Student: The target is a YlxR family protein from a Clostridiaceae bacterium: MPRAGDCGPIRMCLCCRRRQTKDKLFRLVRSRTGNLVWDREGKAQARGYYICRTEDCLETILSNRKEQFSRSGNDLEEMMACLVAEKDSVGHHSGSGD

The starting design is an 86-residue minibinder: QSSSRRIAKLLRLFRLLLMFLLEQEDPEEAKRKGRRPARRFLRLAKRRASSREEAEEIEKQLNRILASFFKAVEEKKKKAKKKKKQ

The predicted pose of the binder on its target:
């Protein structure tokens, strides 16, 4: 029987509503202007909003006119880099839990 | 197949990033900020390509995205100069 509670904190994705461990999510917080800003270290003292580290969910939030991302493009560039590089090639627990 | 579909999604995201930069920055800053991620994305995406042909297709598609972006940068620069001439 898998130990789901030992996989770390679980959060729900803002876009697809699936529950994931925090390491599979980008953590966002709202700035003073109401824009969503990536909390890269996960330590900001604010309400967290989470989206899956997938192309689909990132595209969804970027295309949503009701949600505005930070005015800085650096966060988006680094989030995309995470999807393309090492995060894309790892992070699957295909062998664990059996 | 699944790699090809994922790369198509990544290319779409990259296009959105460039459009976002152009919307949020003046044209020269957007142009400067777009160059490094383009090279970085190309390098990483080509390493994930399953064949030489797929890597070439990725580079071709990325160059089309970049050409469109640079054209949009020049269009925005022209609009800025027109304000001076009225």
């Amino acid at each position: 029987m898998p130990r789901a509670g030992d996989c770390g904190p679980i959060r729900m994705c803002l876009c697809c509503r699936r529950r994931q461990t925090k390491d599979k999510l980008f953590r966002l917080v709202r700035s003073r202007t109401g824009n969503l800003v990536w909390d890269r270290e996960g330590k900001a003292q604010a309400r967290g909003y989470y989206i899956c580290r997938t192309e689909d969910c990132l595209e969804t939030i970027l295309s949503n006119r009701k949600e505005q991302f930070s005015r800085s493009g650096n966060d988006l560039e680094e989030m995309m880099a995470c999807l393309v590089a090492e995060k894309d090639s790892v992070g699957h627990h295909s062998g664990s839990g059996d | 197949q699944s790699s090809s579909r994922r790369i198509a999604k990544l290319l779409r995201l990259f296009r959105l990033l460039l459009m976002f930069l152009l919307e949020q920055e003046d044209p020269e800053e957007a142009k400067r900020k777009g160059r490094r991620p383009a090279r970085r994305f190309l390098r990483l995406a080509k390493r994930r390509a399953s064949s030489r042909e797929e890597a070439e297709e990725i580079e071709k598609q990325l160059n089309r995205i970049l050409a469109s972006f640079f054209k949009a940068v020049e269009e925005k620069k022209k609009k800025a100069k027109k304000k001076k001439k009225q």

Where do they meet?

Tutor: Every structure here is computed rather than measured, and so is every effect, which comes from comparing predicted interfaces. The site is mostly helical, with hydrophobic target residues such as Leu58, Leu76, Met80 and Val84, acidic ones around them, and a loop from Ser70 to Gly73.

On the binder's first helix, Leu10, Leu13, Phe14 and Leu17 cover the hydrophobic surface, while Arg6, Lys9 and Arg12 pair with target Glu55, Asp56 and Glu59. Binder Phe20 and Gln24 reach the loop. The second helix sets Phe41 and Leu44 against target Val84 and adds more salt bridges.

Student: What does L16I+R40Y do?

Tutor: Predicted binding is reduced, so the starting design remains the parent sequence. Binder Leu16 only grazes target Glu59, Leu62 and Ser63, while binder Arg40 forms a salt bridge with target Glu78, which tyrosine cannot do. That may matter, but the variant cannot be placed reliably on the target, and neither mutation can be blamed alone.

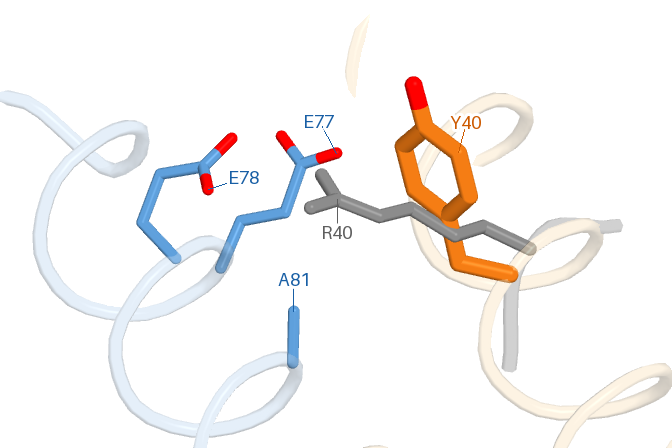
R40Y, laid onto the parent's pose near target Glu77, Glu78 and Ala81, with the old side chain gray, the new one orange and target residues blue. The close-ups each come from a single predicted structure, whose polar contacts are dashed; the text follows the consensus of the predictions, so the two can differ.

Student: What about F14Y?

Tutor: Predicted binding is essentially unchanged, and the parent keeps Phe14. Either ring rests on target Met80, so the hydroxyl seems to add little. Elsewhere, binder Leu16 picks up target Glu59 as binder Leu17 lets go of target Glu77.

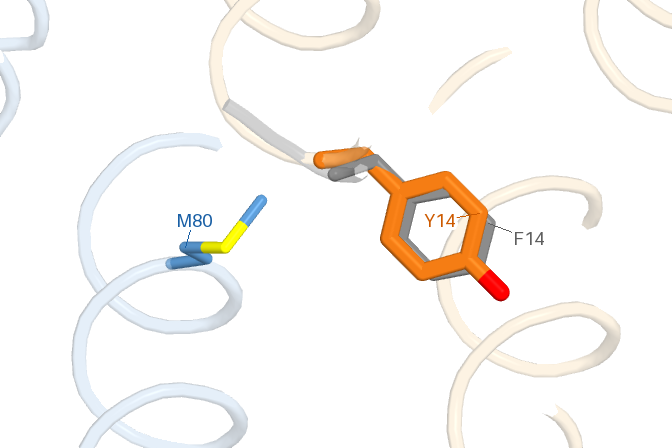
F14Y beside target Met80.

Student: How does L21F fare?

Tutor: The modelled interaction gets much stronger, and this variant becomes the parent sequence. Binder Leu21 hardly reaches target Gly73, whereas phenylalanine lies against it. Glycine leaves its backbone exposed, which plausibly suits a flat ring. The binder also shifts: its Arg12 gains a salt bridge to target Asp56, while its Arg6 and Lys9 lose theirs, so the effect may extend beyond the ring.

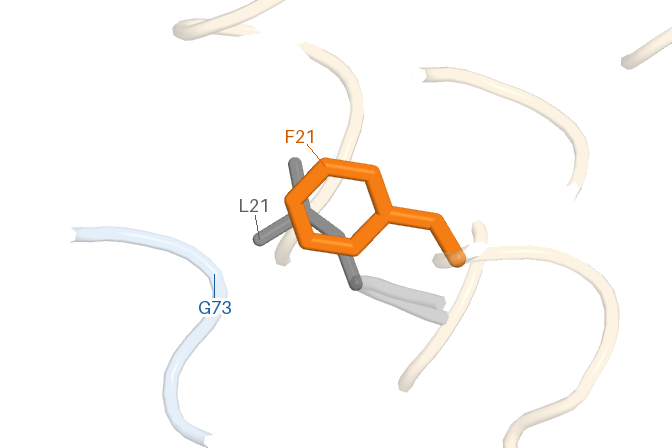
L21F beside target Gly73.

Student: And L13I+M19E?

Tutor: The pair is computed to be favorable, and both mutations are carried forward. In the parent, binder Leu13 touches target Glu55, Met80 and Leu83; isoleucine keeps Glu55 and Met80 and exchanges Leu83 for Leu58, Glu59 and Leu62. The pose shifts again, with binder Arg6 regaining target Glu55 and binder Arg12 leaving target Asp56. Binder position 19 has no lasting target contact either way, which suggests a better fit at 13, though no variant separates the mutations.

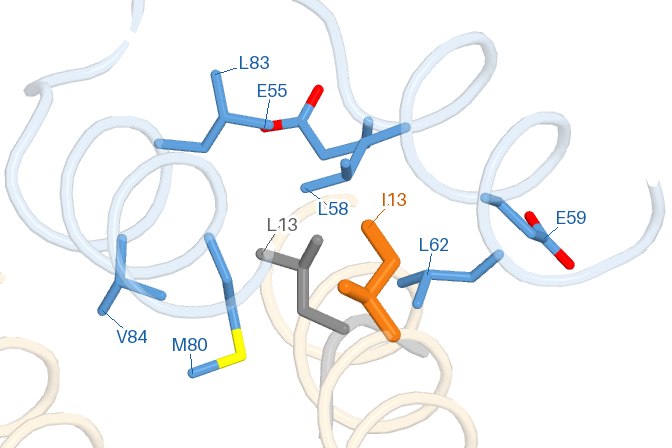
L13I among target Glu55, Leu58, Glu59, Leu62, Met80 and Leu83.

Student: What happens with A45L?

Tutor: It is expected to reduce affinity greatly, so Ala45 stays. On the binder's second helix, alanine just brushes target Val84. Leucine makes fuller contact there, but binder Phe20 loses target Lys66, Arg71 and Gly73. Extra bulk at one end of the interface may lever the other end away.

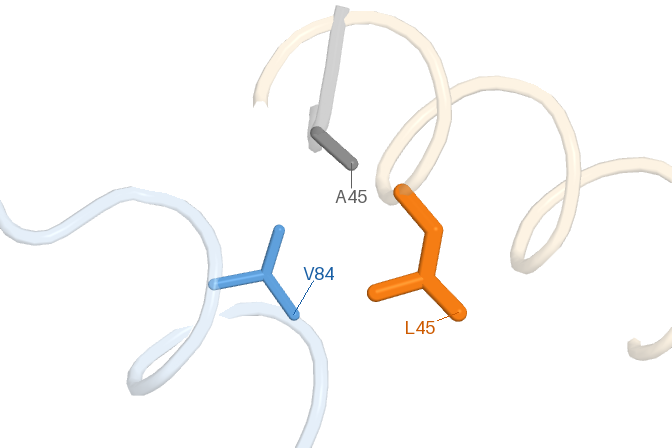
A45L beside target Val84.

Student: What does L17I do?

Tutor: The modelled interaction gets weaker, and the parent is retained. Binder Leu17 sits against target Leu76, Glu77 and Met80. Isoleucine swaps Glu77 for target Leu62, and binder Arg40 gains target Ala81. Branching next to the backbone may fit less well here, but the contacts offer no clear explanation.

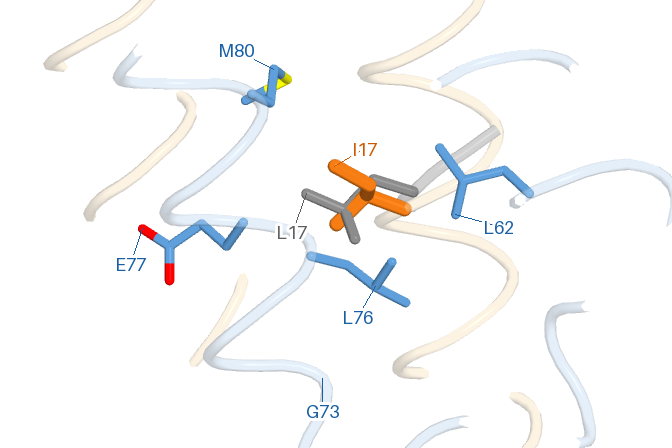
L17I among target Leu62, Leu76, Glu77 and Met80.

Student: How about F21Y?

Tutor: Predicted binding is sharply reduced, so Phe21 stays. Tyrosine still covers target Gly73, and binder Arg48 gains a hydrogen bond to the backbone of target Ala85, but binder Arg6 loses its hold on target Glu55 and Leu83. Perhaps the hydroxyl is hard to accommodate by the loop and disturbs how the whole helix sits.

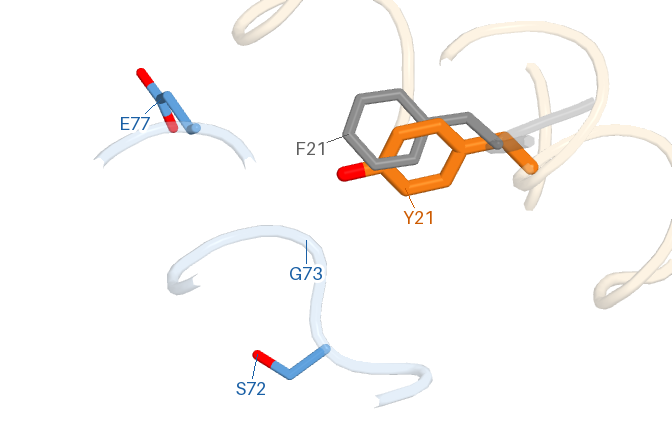
F21Y near target Ser72, Gly73 and Glu77.

Student: And E25D?

Tutor: That mutation is computed to be unfavorable and is dropped. Glu25, in the binder's loop, lightly touches target Arg71. Aspartate has no persistent target contact, and binder Gln24 stops resting against Arg71 too. Since the charge is the same, the shorter side chain is a likely cause.

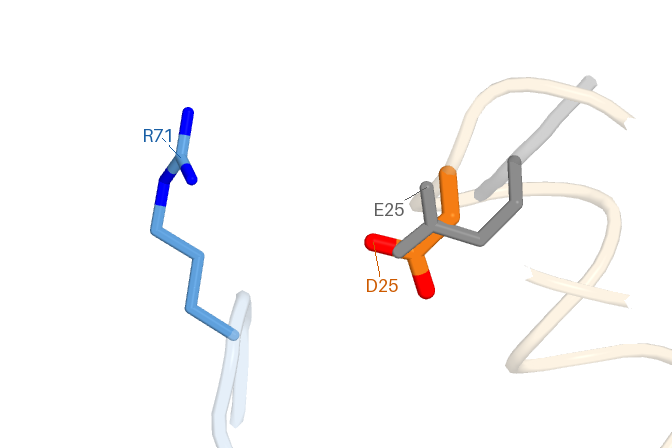
E25D near target Arg71.

Student: What is the effect of R12H?

Tutor: The modelled interaction gets much weaker, so the parent keeps Arg12. Arginine forms a salt bridge with target Glu59. Histidine still touches that residue and hydrogen bonds to it, but is shorter and mostly neutral, probably a poorer match for this acidic patch. Although binder Lys9 takes up a bridge to Glu59, binder Leu17, Gln24 and Leu44 lose their packing against target Met80, Arg71 and Ala85, respectively.

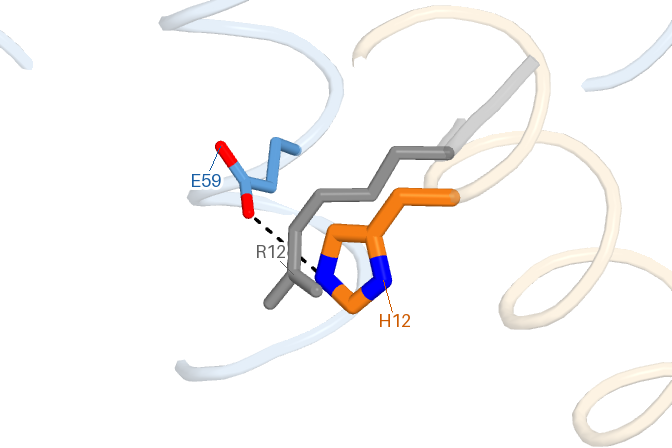
R12H beside target Glu59.

Student: What about E25M?

Tutor: It is expected to enhance affinity, and it joins the parent sequence. Where glutamate only skims target Arg71, methionine settles against target Ser72, and binder Lys33 gains a hydrogen bond to target Asn74. Together with the aspartate variant, this suggests that a long, flexible side chain suits the target's loop and that negative charge is unnecessary.

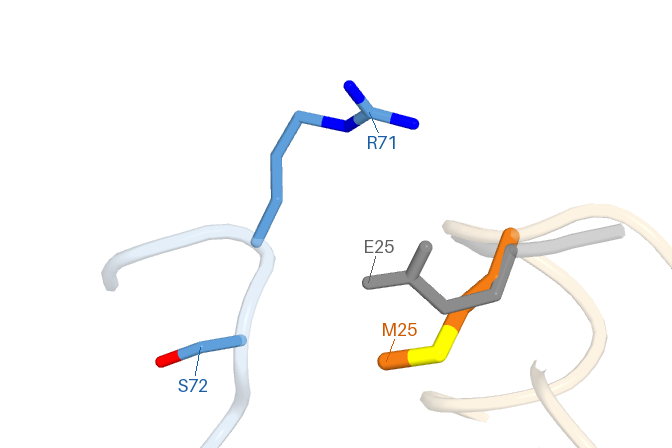
E25M near target Arg71 and Ser72.

Student: How does L17I behave in this parent?

Tutor: Predicted binding is again reduced, and Leu17 stays. Isoleucine makes the same trade of target Glu77 for Leu62. This time binder Lys33 loses its hydrogen bond to the backbone of target Ser72, and binder Arg40 its salt bridge with target Glu77. The same outcome in two parents points to a preference for leucine's shape.

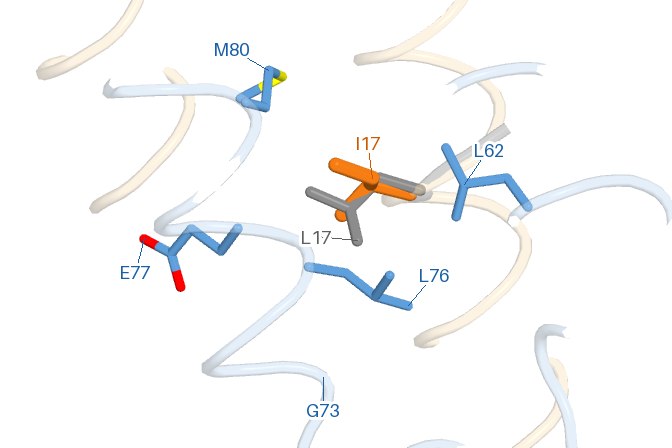
L17I with target Leu62, Gly73, Leu76, Glu77 and Met80.

Student: And Q24R?

Tutor: The modelled interaction stays about as strong, and the parent is unchanged. Binder Gln24 lies against target Arg71 and hydrogen bonds to it through its own backbone. Arginine keeps both contacts and adds hydrogen bonds to the backbone of target Lys66 and Phe69, while binder Ile13 loses target Leu62. Added hydrogen bonds need not bring a net gain.

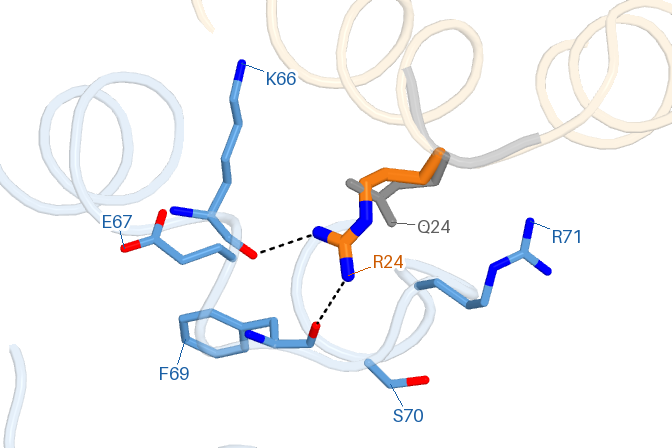
Q24R near target Lys66, Phe69 and Arg71.

Student: What does I13D+F21W do?

Tutor: It is computed to be highly unfavorable and is discarded. In the parent, binder Ile13 nestles among target Glu55, Leu58, Glu59, Leu62 and Met80, and binder Phe21 covers target Gly73. The variant has no trustworthy pose to compare. Aspartate would put negative charge among hydrophobic and acidic residues, and tryptophan may be too large for the loop, but their effects cannot be separated.

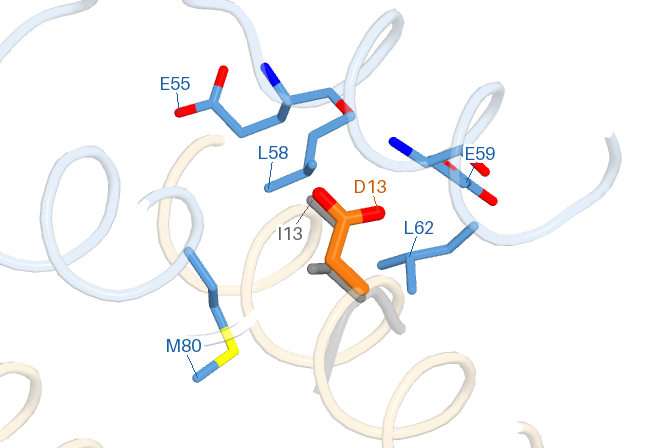
I13D, laid onto the parent's pose among target Glu55, Leu58, Glu59, Leu62 and Met80.

Student: How does R48W fare?

Tutor: It is expected to reduce affinity, so Arg48 is kept. From the binder's second helix, arginine hydrogen bonds to the backbone of target Glu86 and Lys87 and leans on Lys87. Tryptophan spreads over target Val84 through Lys87 without those bonds, and binder Lys33 gains a salt bridge with target Glu77. Broader packing apparently does not repay the lost polar contacts.

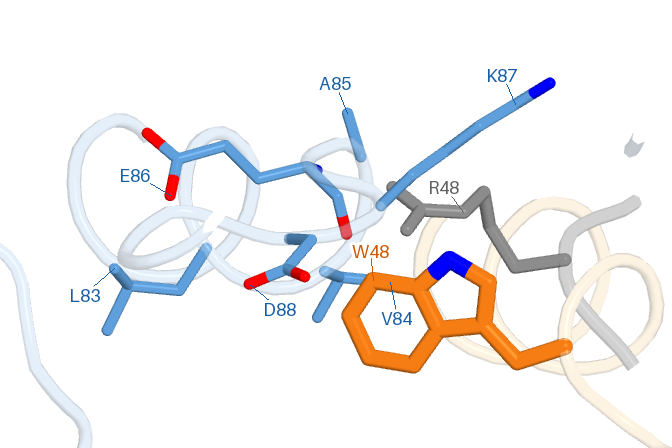
R48W beside target Val84, Ala85, Glu86 and Lys87.

Student: And R48Q?

Tutor: Predicted binding is greatly reduced, and arginine stays again. Glutamine still touches target Lys87, but hydrogen bonds to the backbone of target Val84 instead. Binder Ile13, Gln24 and Lys33 also lose contacts with target Leu62, Arg71 and Ser72, respectively. Both replacements suggest that arginine's reach and charged, hydrogen-donating tip suit this stretch of backbone.

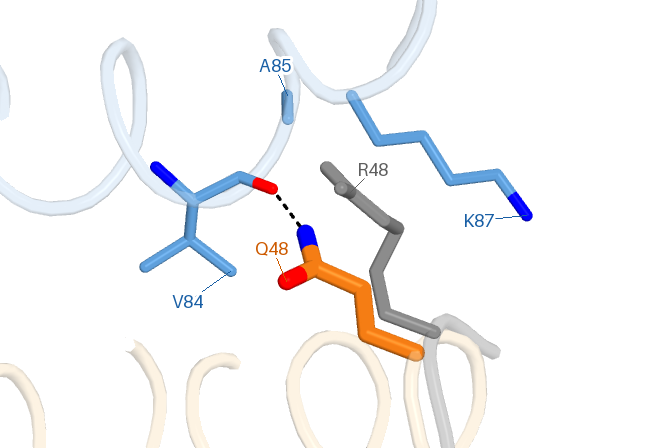
R48Q near target Val84, Ala85 and Lys87, with the parent laid onto the variant's pose.

Student: What about Q24K?

Tutor: It is computed to be roughly neutral and is not adopted. Lysine preserves the packing and backbone hydrogen bond with target Arg71, while binder Ile13 loses target Leu62. Glutamine, arginine and lysine may be interchangeable because all are long enough to lie against Arg71, and that bond needs no particular side chain.

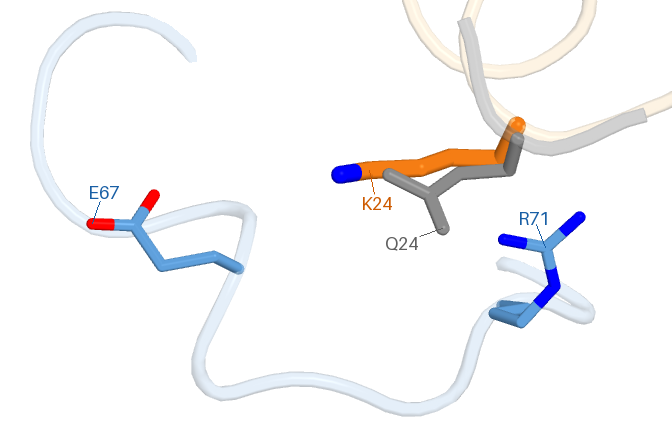
Q24K near target Glu67 and Arg71.

Student: Which design comes out best overall?

Tutor: The one carrying L13I+M19E+L21F+E25M. Its predicted binding is much improved over the start, and its interface is modelled with confidence. Its sequence is: QSSSRRIAKLLRIFRLLLEFFLEQMDPEEAKRKGRRPARRFLRLAKRRASSREEAEEIEKQLNRILASFFKAVEEKKKKAKKKKKQ

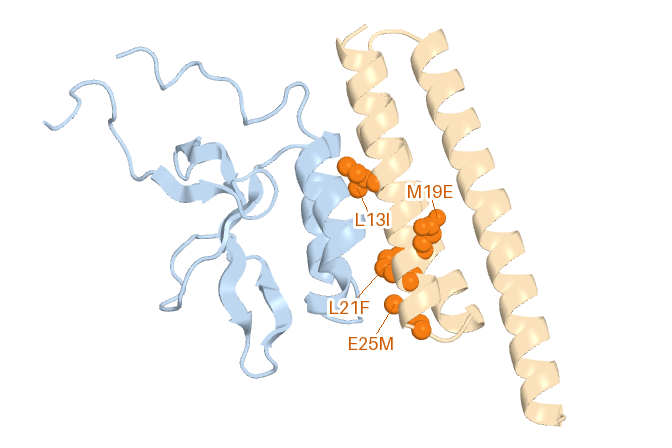
The final complex, with the target pale blue, the binder pale orange and the side chains of L13I+M19E+L21F+E25M as orange spheres.

Student: So what does this target want from a binder?

Tutor: The predictions favor a closely fitted hydrophobic face, with binder Ile13 against target Leu58, Leu62 and Met80, and binder Leu17 against target Leu76 and Met80, although the gain with Ile13 is seen only alongside M19E. At the target's loop, they favor phenylalanine at binder position 21 and methionine at 25. At the edges, they favor arginine at binder position 12 for target Glu59, and at 48 for the backbone of target Glu86 and Lys87. Binder position 14 tolerates tyrosine, and 24 accepts arginine or lysine.

In the binder, the predictions argue against a hydroxyl on the ring at 21, isoleucine at 17, a short acid at 25, leucine's bulk at 45, and giving up Arg12 or Arg48. Acid at 13, tryptophan at 21, isoleucine at 16 and tyrosine at 40 are also suspect, though each appears only in a double mutation.